The target was an acyl carrier protein from Tistrella, or possibly one domain of it, and the binder was a nanobody of 124 residues.

Target sequence: MTTTETWQRAISDWIVENYRRRHGGDPGPVDLDTDIIESRILDSLSIMNFVAFLEELVEREIDIAKIDIENMRTIRRIRDGVLGEVA

Starting nanobody: QVKLEESGGGSVQTGGSLRLTCAASGRTDRIYGMGWFRQAPGKEREFVSGIRWRRGSTGYADSVKGRFTISRDNAKNTVDLQMNSLKPEDTAIYYCAAQTFPGAFGLEEDYDYWGQGTQVTVSS

The two are predicted to dock like this:
Amino acid sequence: MTTTETWQRAISDWIVENYRRRHGGDPGPVDLDTDIIESRILDSLSIMNFVAFLEELVEREIDIAKIDIENMRTIRRIRDGVLGEVA
Amino acid sequence: QVKLEESGGGSVQTGGSLRLTCAASGRTDRIYGMGWFRQAPGKEREFVSGIRWRRGSTGYADSVKGRFTISRDNAKNTVDLQMNSLKPEDTAIYYCAAQTFPGAFGLEEDYDYWGQGTQVTVSS
């Protein structure tokens, strides 16, 4: 499994567990292109927690003020747009 | 289970220093982050400082930046809070807390385990 595939799985697992902690149930299938913002799977109150998780995952600080919100909509865009600079 | 035990509290004069230690035991492999919160009499508990367990990156409340330093020792499973240039406003019960799910530092509901607290008193 490549580093990219490892991050993709970790992101999906975090999103599902965060949803479970906040809402008490599963969000349904979350694939690489699911819009997690529009669907409310990742709500605005969880964004700071999600960035903290991403920093742990990639082992570096991420400046939230520089994140383009459009790169938060899908796991693919997070992987390629937010985290791609680390690879 | 994670168990947390604070030590190092006490009384000092304004301008003095104290070092708090939080010792973690039990399932410490589940810890993602540690934090310090404090509660003054008649006030809500507030965030003081946090640290990522593995990366060591830190966060601070504005009121303590430049005066307090959080550090951790993963081999000893401890987190320290070095408190310098203490002011009477720093008087509070200080609580150690642990996160077992990755999240931001500043919200107490994101911490799953808590110590019993240690008193810090700063006299003028």

Residues were numbered sequentially along each chain, not by an antibody scheme. The site on the target comprised the helical residues W14, E17, N18, R21, M48, N49, A52, F53, E55 and E56, together with E59 in a loop. All structures and binding outcomes here were computational predictions, and none was measured by experiment.

In the starting nanobody, CDR2 faced the acidic part of this site, where R54 formed a salt bridge with the target's E59 and R55 lay against E56. CDR3 covered the rest through F101, P102, A104, D110 and D112. Each step applied a set of swaps to the best design so far, called the reference, and was judged against it.

The first step made A104V/D110N in CDR3. A104 had rested on the target's M48 and N49, with a backbone hydrogen bond to N49, and D110 had also hydrogen-bonded to N49. The result was expected to be a stronger binder and became the reference. Both new residues kept these contacts, while the binder's R52 gained packing and a salt bridge with the target's E56. Valine may have covered M48 more fully, and asparagine removed a negative charge facing an acidic protein, but their contributions could not be separated.

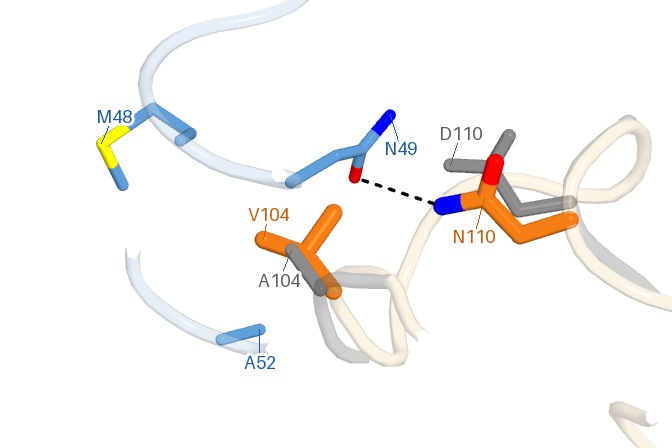
A104V/D110N beside the target's M48, N49 and A52, with old side chains in gray, new ones in orange and target residues in blue. Only one of the repeated predictions is pictured each time, with dashes for its possible hydrogen bonds; the text follows the consensus of the predictions, so the two can differ.

Step two combined R52I/R54T/F101Y. The arginines had paired with the target's E56 and E59, respectively, and F101 had lain across its W14, E17, N18 and R21. A much weaker binder was expected, and the model could not place it reliably on the target. Losing the salt bridges was a plausible cause, although tyrosine's hydroxyl might also have fitted poorly.

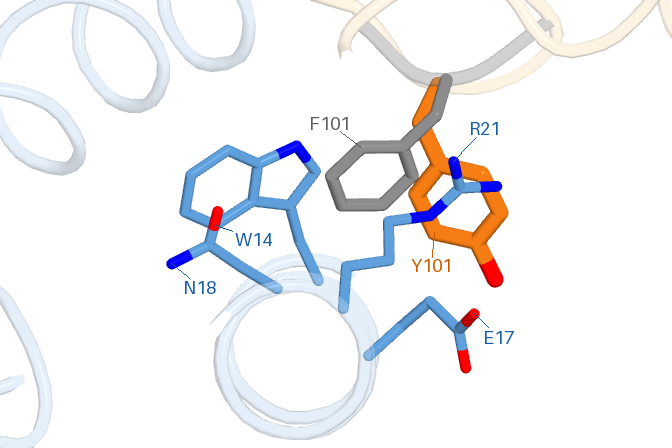
F101Y with the target's W14, E17, N18 and R21.

In R55L/S57N/G103D, the binder's R55 had formed salt bridges with the target's E55 and E56 and leaned on E59. S57 had grazed the target's E61, and G103 its N49 and A52. This variant was expected to bind far more weakly, and its position was uncertain. Removing a positive charge while adding a negative one probably suited the acidic surface badly.

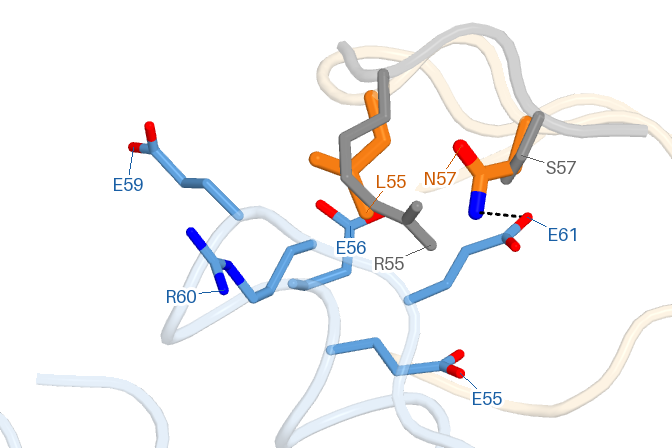
R55L/S57N with the target's E55, E56, E59, R60 and E61.

Next came R54P/F101M/L107F, which replaced the arginine paired with the target's E59, the ring over W14 and its neighbors, and a leucine that only brushed N49. The design was expected to be a weaker binder. P54 lay against E56 and E59 without a salt bridge, and the binder's R55 gained packing on E56. M101 and F107 met the same target residues as their predecessors. The lost charge pair may have mattered, as may the exchange of a flat ring for a flexible chain.

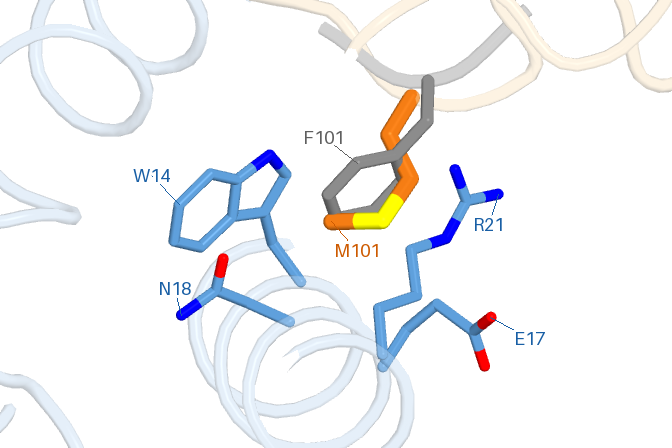
F101M with the target's W14, E17, N18 and R21.

The fifth step, R55G/F101Y/V104T, altered the arginine among the target's glutamates, the phenylalanine on W14 and the valine on M48 and N49. It was expected to give a much weaker binder, for which no dependable complex emerged. Glycine could offer no salt bridge, and the other swaps put hydroxyls into packing positions, so any of them could have contributed.

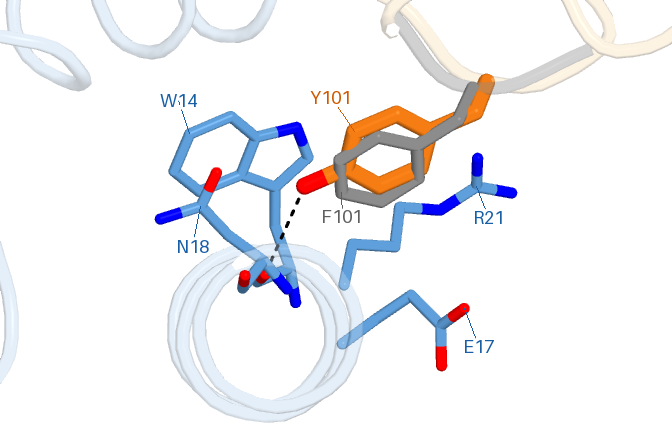
F101Y among the target residues W14, E17, N18 and R21.

R55Q/N110T changed the binder's salt-bridging partner for the target's E55 and E56, along with a hydrogen-bonding partner for N49. The expectation was a far weaker binder, with no settled orientation. Glutamine is long and polar but neutral, which suggested that hydrogen bonding could not replace the charge at 55, although N110T was not tested separately.

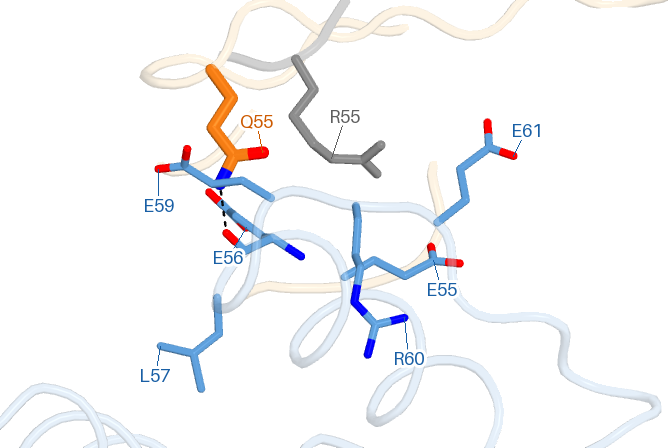
R55Q with the target's E55, E56, L57, E59, R60 and E61.

Step seven introduced R55E/G103K, replacing the same arginine and the glycine that skimmed the target's N49 and A52. This design, too, was expected to be a much weaker binder and could not be positioned with confidence. E55 on the binder would probably have been repelled by the target's glutamates, and a lysine in CDR3 evidently did not compensate.

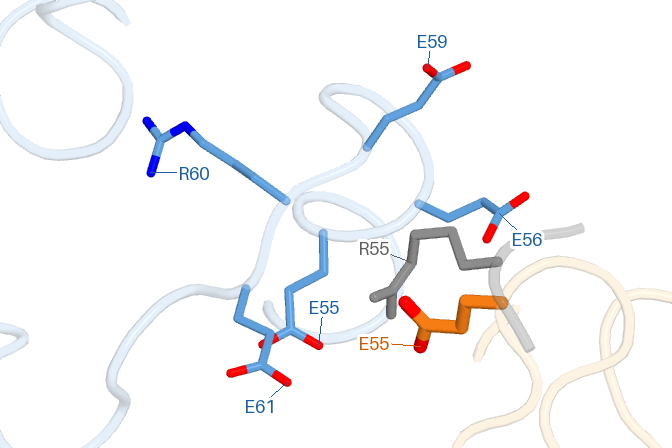
R55E with the target's E55, E56, E59, R60 and E61.

In R52H/P102W, the arginine had packed and paired with the target's E56, while the proline had sat on W14 and F53, its backbone hydrogen-bonded to W14. A far weaker binder was expected. H52 scarcely reached E56, though the binder's R55 now packed there. W102 kept the backbone bond but lay on F53 and E56 instead of packing on W14, suggesting that it was too large for proline's niche.

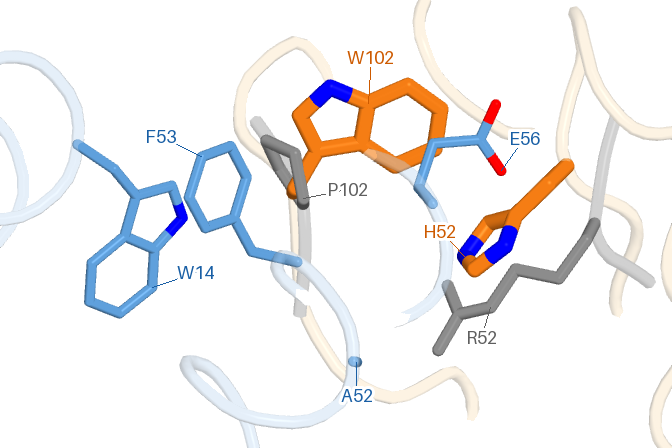
P102W/R52H with the target's W14, A52, F53 and E56.

The ninth step was R52L/P102I/G103W, at the arginine on the target's E56, the proline on W14 and F53, and the glycine near N49 and A52. The variant was expected to be a much weaker binder, and its contacts could not be assigned reliably. Adjacent bulky residues may have crowded the tip of CDR3, which also lost proline's rigidity.

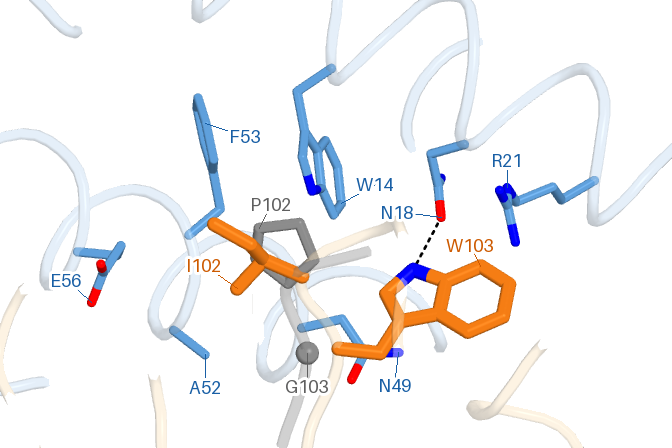
P102I/G103W with the target's W14, N18, R21, N49, A52, F53 and E56.

R52N/G103Q again replaced the arginine paired with the target's E56 and the glycine beside N49 and A52. The design was expected to be about as strong a binder as the reference, which was retained. N52 hardly met E56, but the binder's R54 formed a salt bridge there, and Q103 packed on N49. R52 thus appeared dispensable in this combination, and position 103 could accept a fairly long neutral side chain.

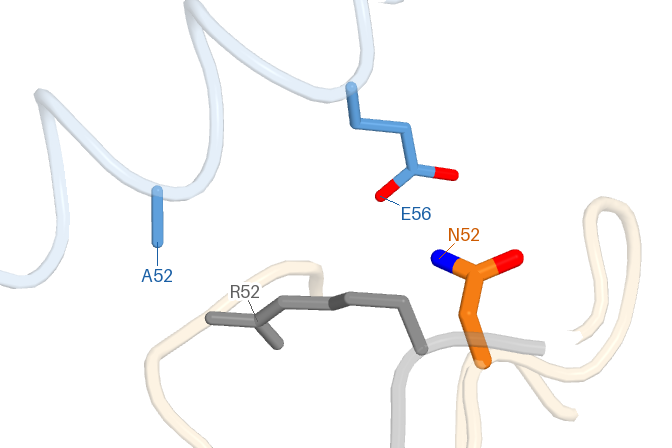
R52N with the target's A52 and E56.

Step eleven made G33A/G103A. G33, in CDR1, had no lasting contact with the target, and G103 had only grazed N49 and A52. This variant was expected to be a stronger binder and took over as the reference. A103 packed on N49, A33 stayed out of the interface, and the binder's R52 lost its packing on E56 while keeping the salt bridge. The methyl at 103 may have filled a gap, and either alanine may have steadied its loop.

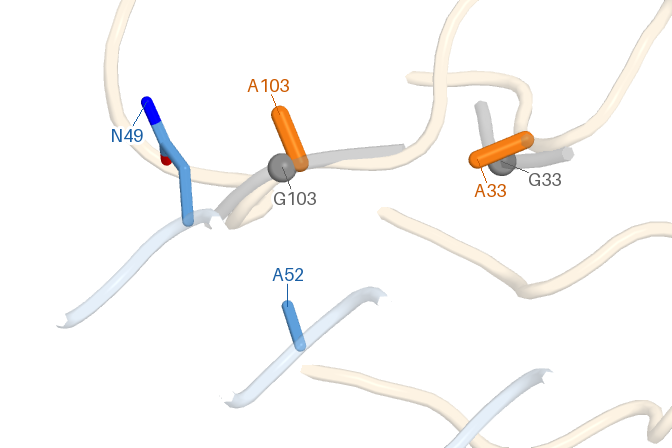
G103A/G33A, with the target's N49 and A52 drawn.

Y32K/R55K followed. Y32 had made slight contact with the target's E56, while R55 now paired with E56 and lay on E55 and E59. The expected outcome was a weaker binder. K32 had no steady contact, and K55 rested on E59 without a salt bridge. Positive charge alone therefore seemed insufficient, perhaps because arginine's broad guanidinium group engages carboxylates better, though losing the tyrosine may also have counted.

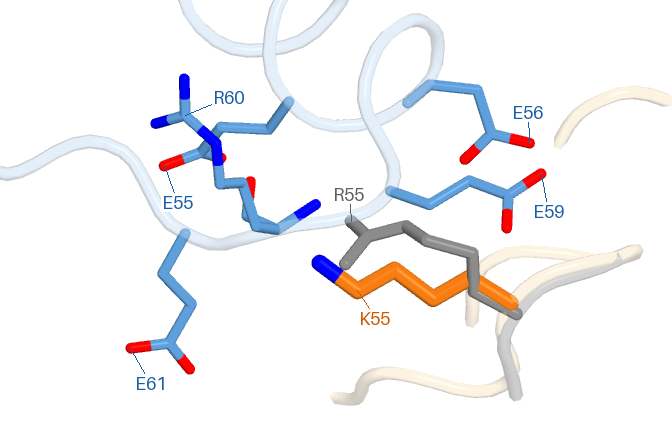
R55K with the target's E55, E56, E59, R60 and E61.

T100G/D112P addressed the other side of the site, where T100 had brushed the target's R21 and D112 had formed a salt bridge with it. The design was expected to be a far weaker binder, and no convincing placement was found. Besides removing the charge pair, a flexible glycine and a constrained proline near the ends of CDR3 could have distorted the whole loop.

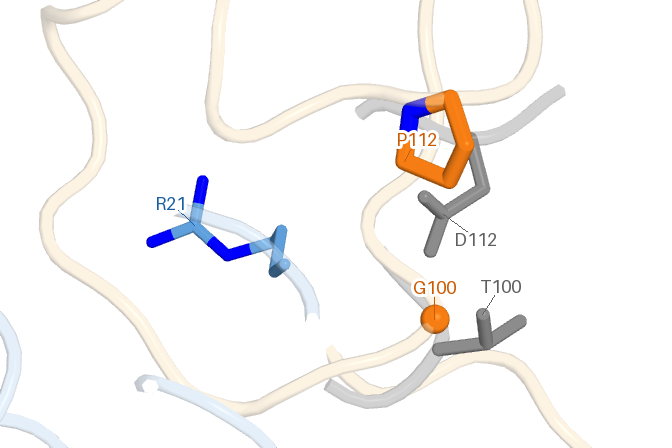
D112P/T100G with the target's R21.

Step fourteen combined G106A/L107A/N110S in CDR3. Neither G106 nor L107 was in steady contact with the target, whereas N110 hydrogen-bonded to N49. A stronger binder was expected, and it became the reference. A106 made no stable contact, A107 grazed N49, and S110 gave up the hydrogen bond for a light touch on R21. These contacts did not explain the gain, which may have come from a more favorable loop shape.

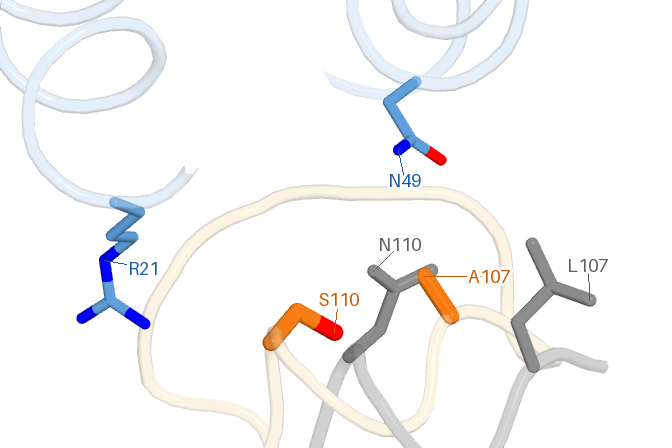
N110S/L107A with the target's R21 and N49.

R55G/F101Y was then applied to this reference, in which R55 paired with the target's E56 and lay on E59, and F101 spanned W14, E17, N18 and R21. It was expected to be a much weaker binder, without a trustworthy bound arrangement. The same swaps had fared similarly in step five, so V104T was apparently not needed for such a loss, but their individual effects remained unresolved.

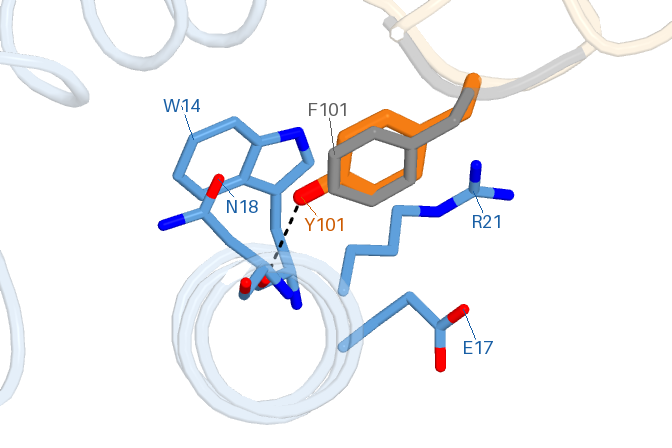
F101Y beside the target's W14, E17, N18 and R21.

In V104I/A107F/S110D, the valine had packed on the target's M48 and N49 with a backbone bond to N49, A107 had grazed N49, and S110 had grazed R21. The variant was expected to be a weaker binder. I104 kept the backbone bond and M48 contact but no longer packed on N49, and F107 found no steady partner. D110 restored a hydrogen bond to N49, which was evidently not enough. Isoleucine may have been too large, or the added negative charge unfavorable.

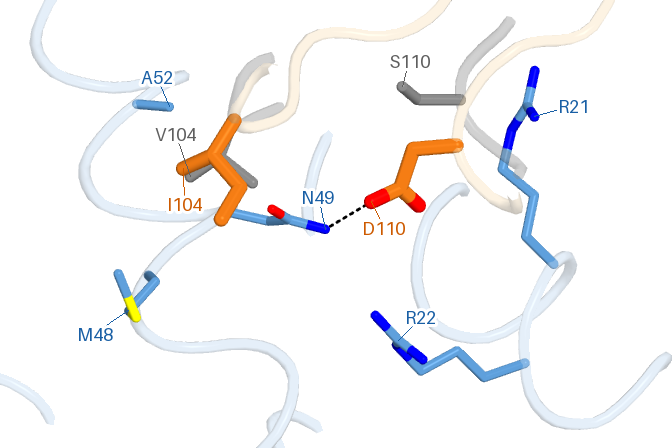
V104I/S110D with the target's R21, R22, M48, N49 and A52.

The best design overall was that of step fourteen, carrying G33A/G103A/A104V/G106A/L107A/D110S relative to the start. It was expected to be a much stronger binder than the starting nanobody, and its interface was predicted with confidence.

Final nanobody: QVKLEESGGGSVQTGGSLRLTCAASGRTDRIYAMGWFRQAPGKEREFVSGIRWRRGSTGYADSVKGRFTISRDNAKNTVDLQMNSLKPEDTAIYYCAAQTFPAVFAAEESYDYWGQGTQVTVSS

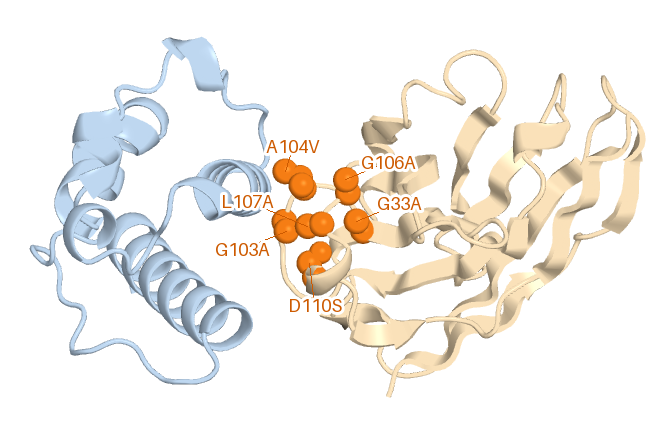
The whole final complex, with the target in pale blue, the binder in pale orange and side chains that differ from the start as orange spheres.

The predictions favored a binder that met the target's E56 and E59 with arginines in CDR2. Every variant lacking R55 was expected to be weaker, even with lysine there; R54 also appeared useful, while R52 was replaceable in one combination. In CDR3, they favored F101 across the target's W14, E17, N18 and R21, a compact P102 on W14 and F53, A103 against N49, and V104 on M48 and N49, with backbone hydrogen bonds from 102 to W14 and from 104 to N49. The target's R21 was held by a salt bridge from D112 and a backbone bond from E109. Small residues suited binder positions 106, 107 and 110, and a hydrogen bond from 110 to N49 was unnecessary. Because swaps always came in groups, the cautions were inferences: the predictions argued against removing the arginines at 54 and 55, and against tyrosine at 101, bulk at 102, charge or a large ring at 103, and disruption of the ends of CDR3.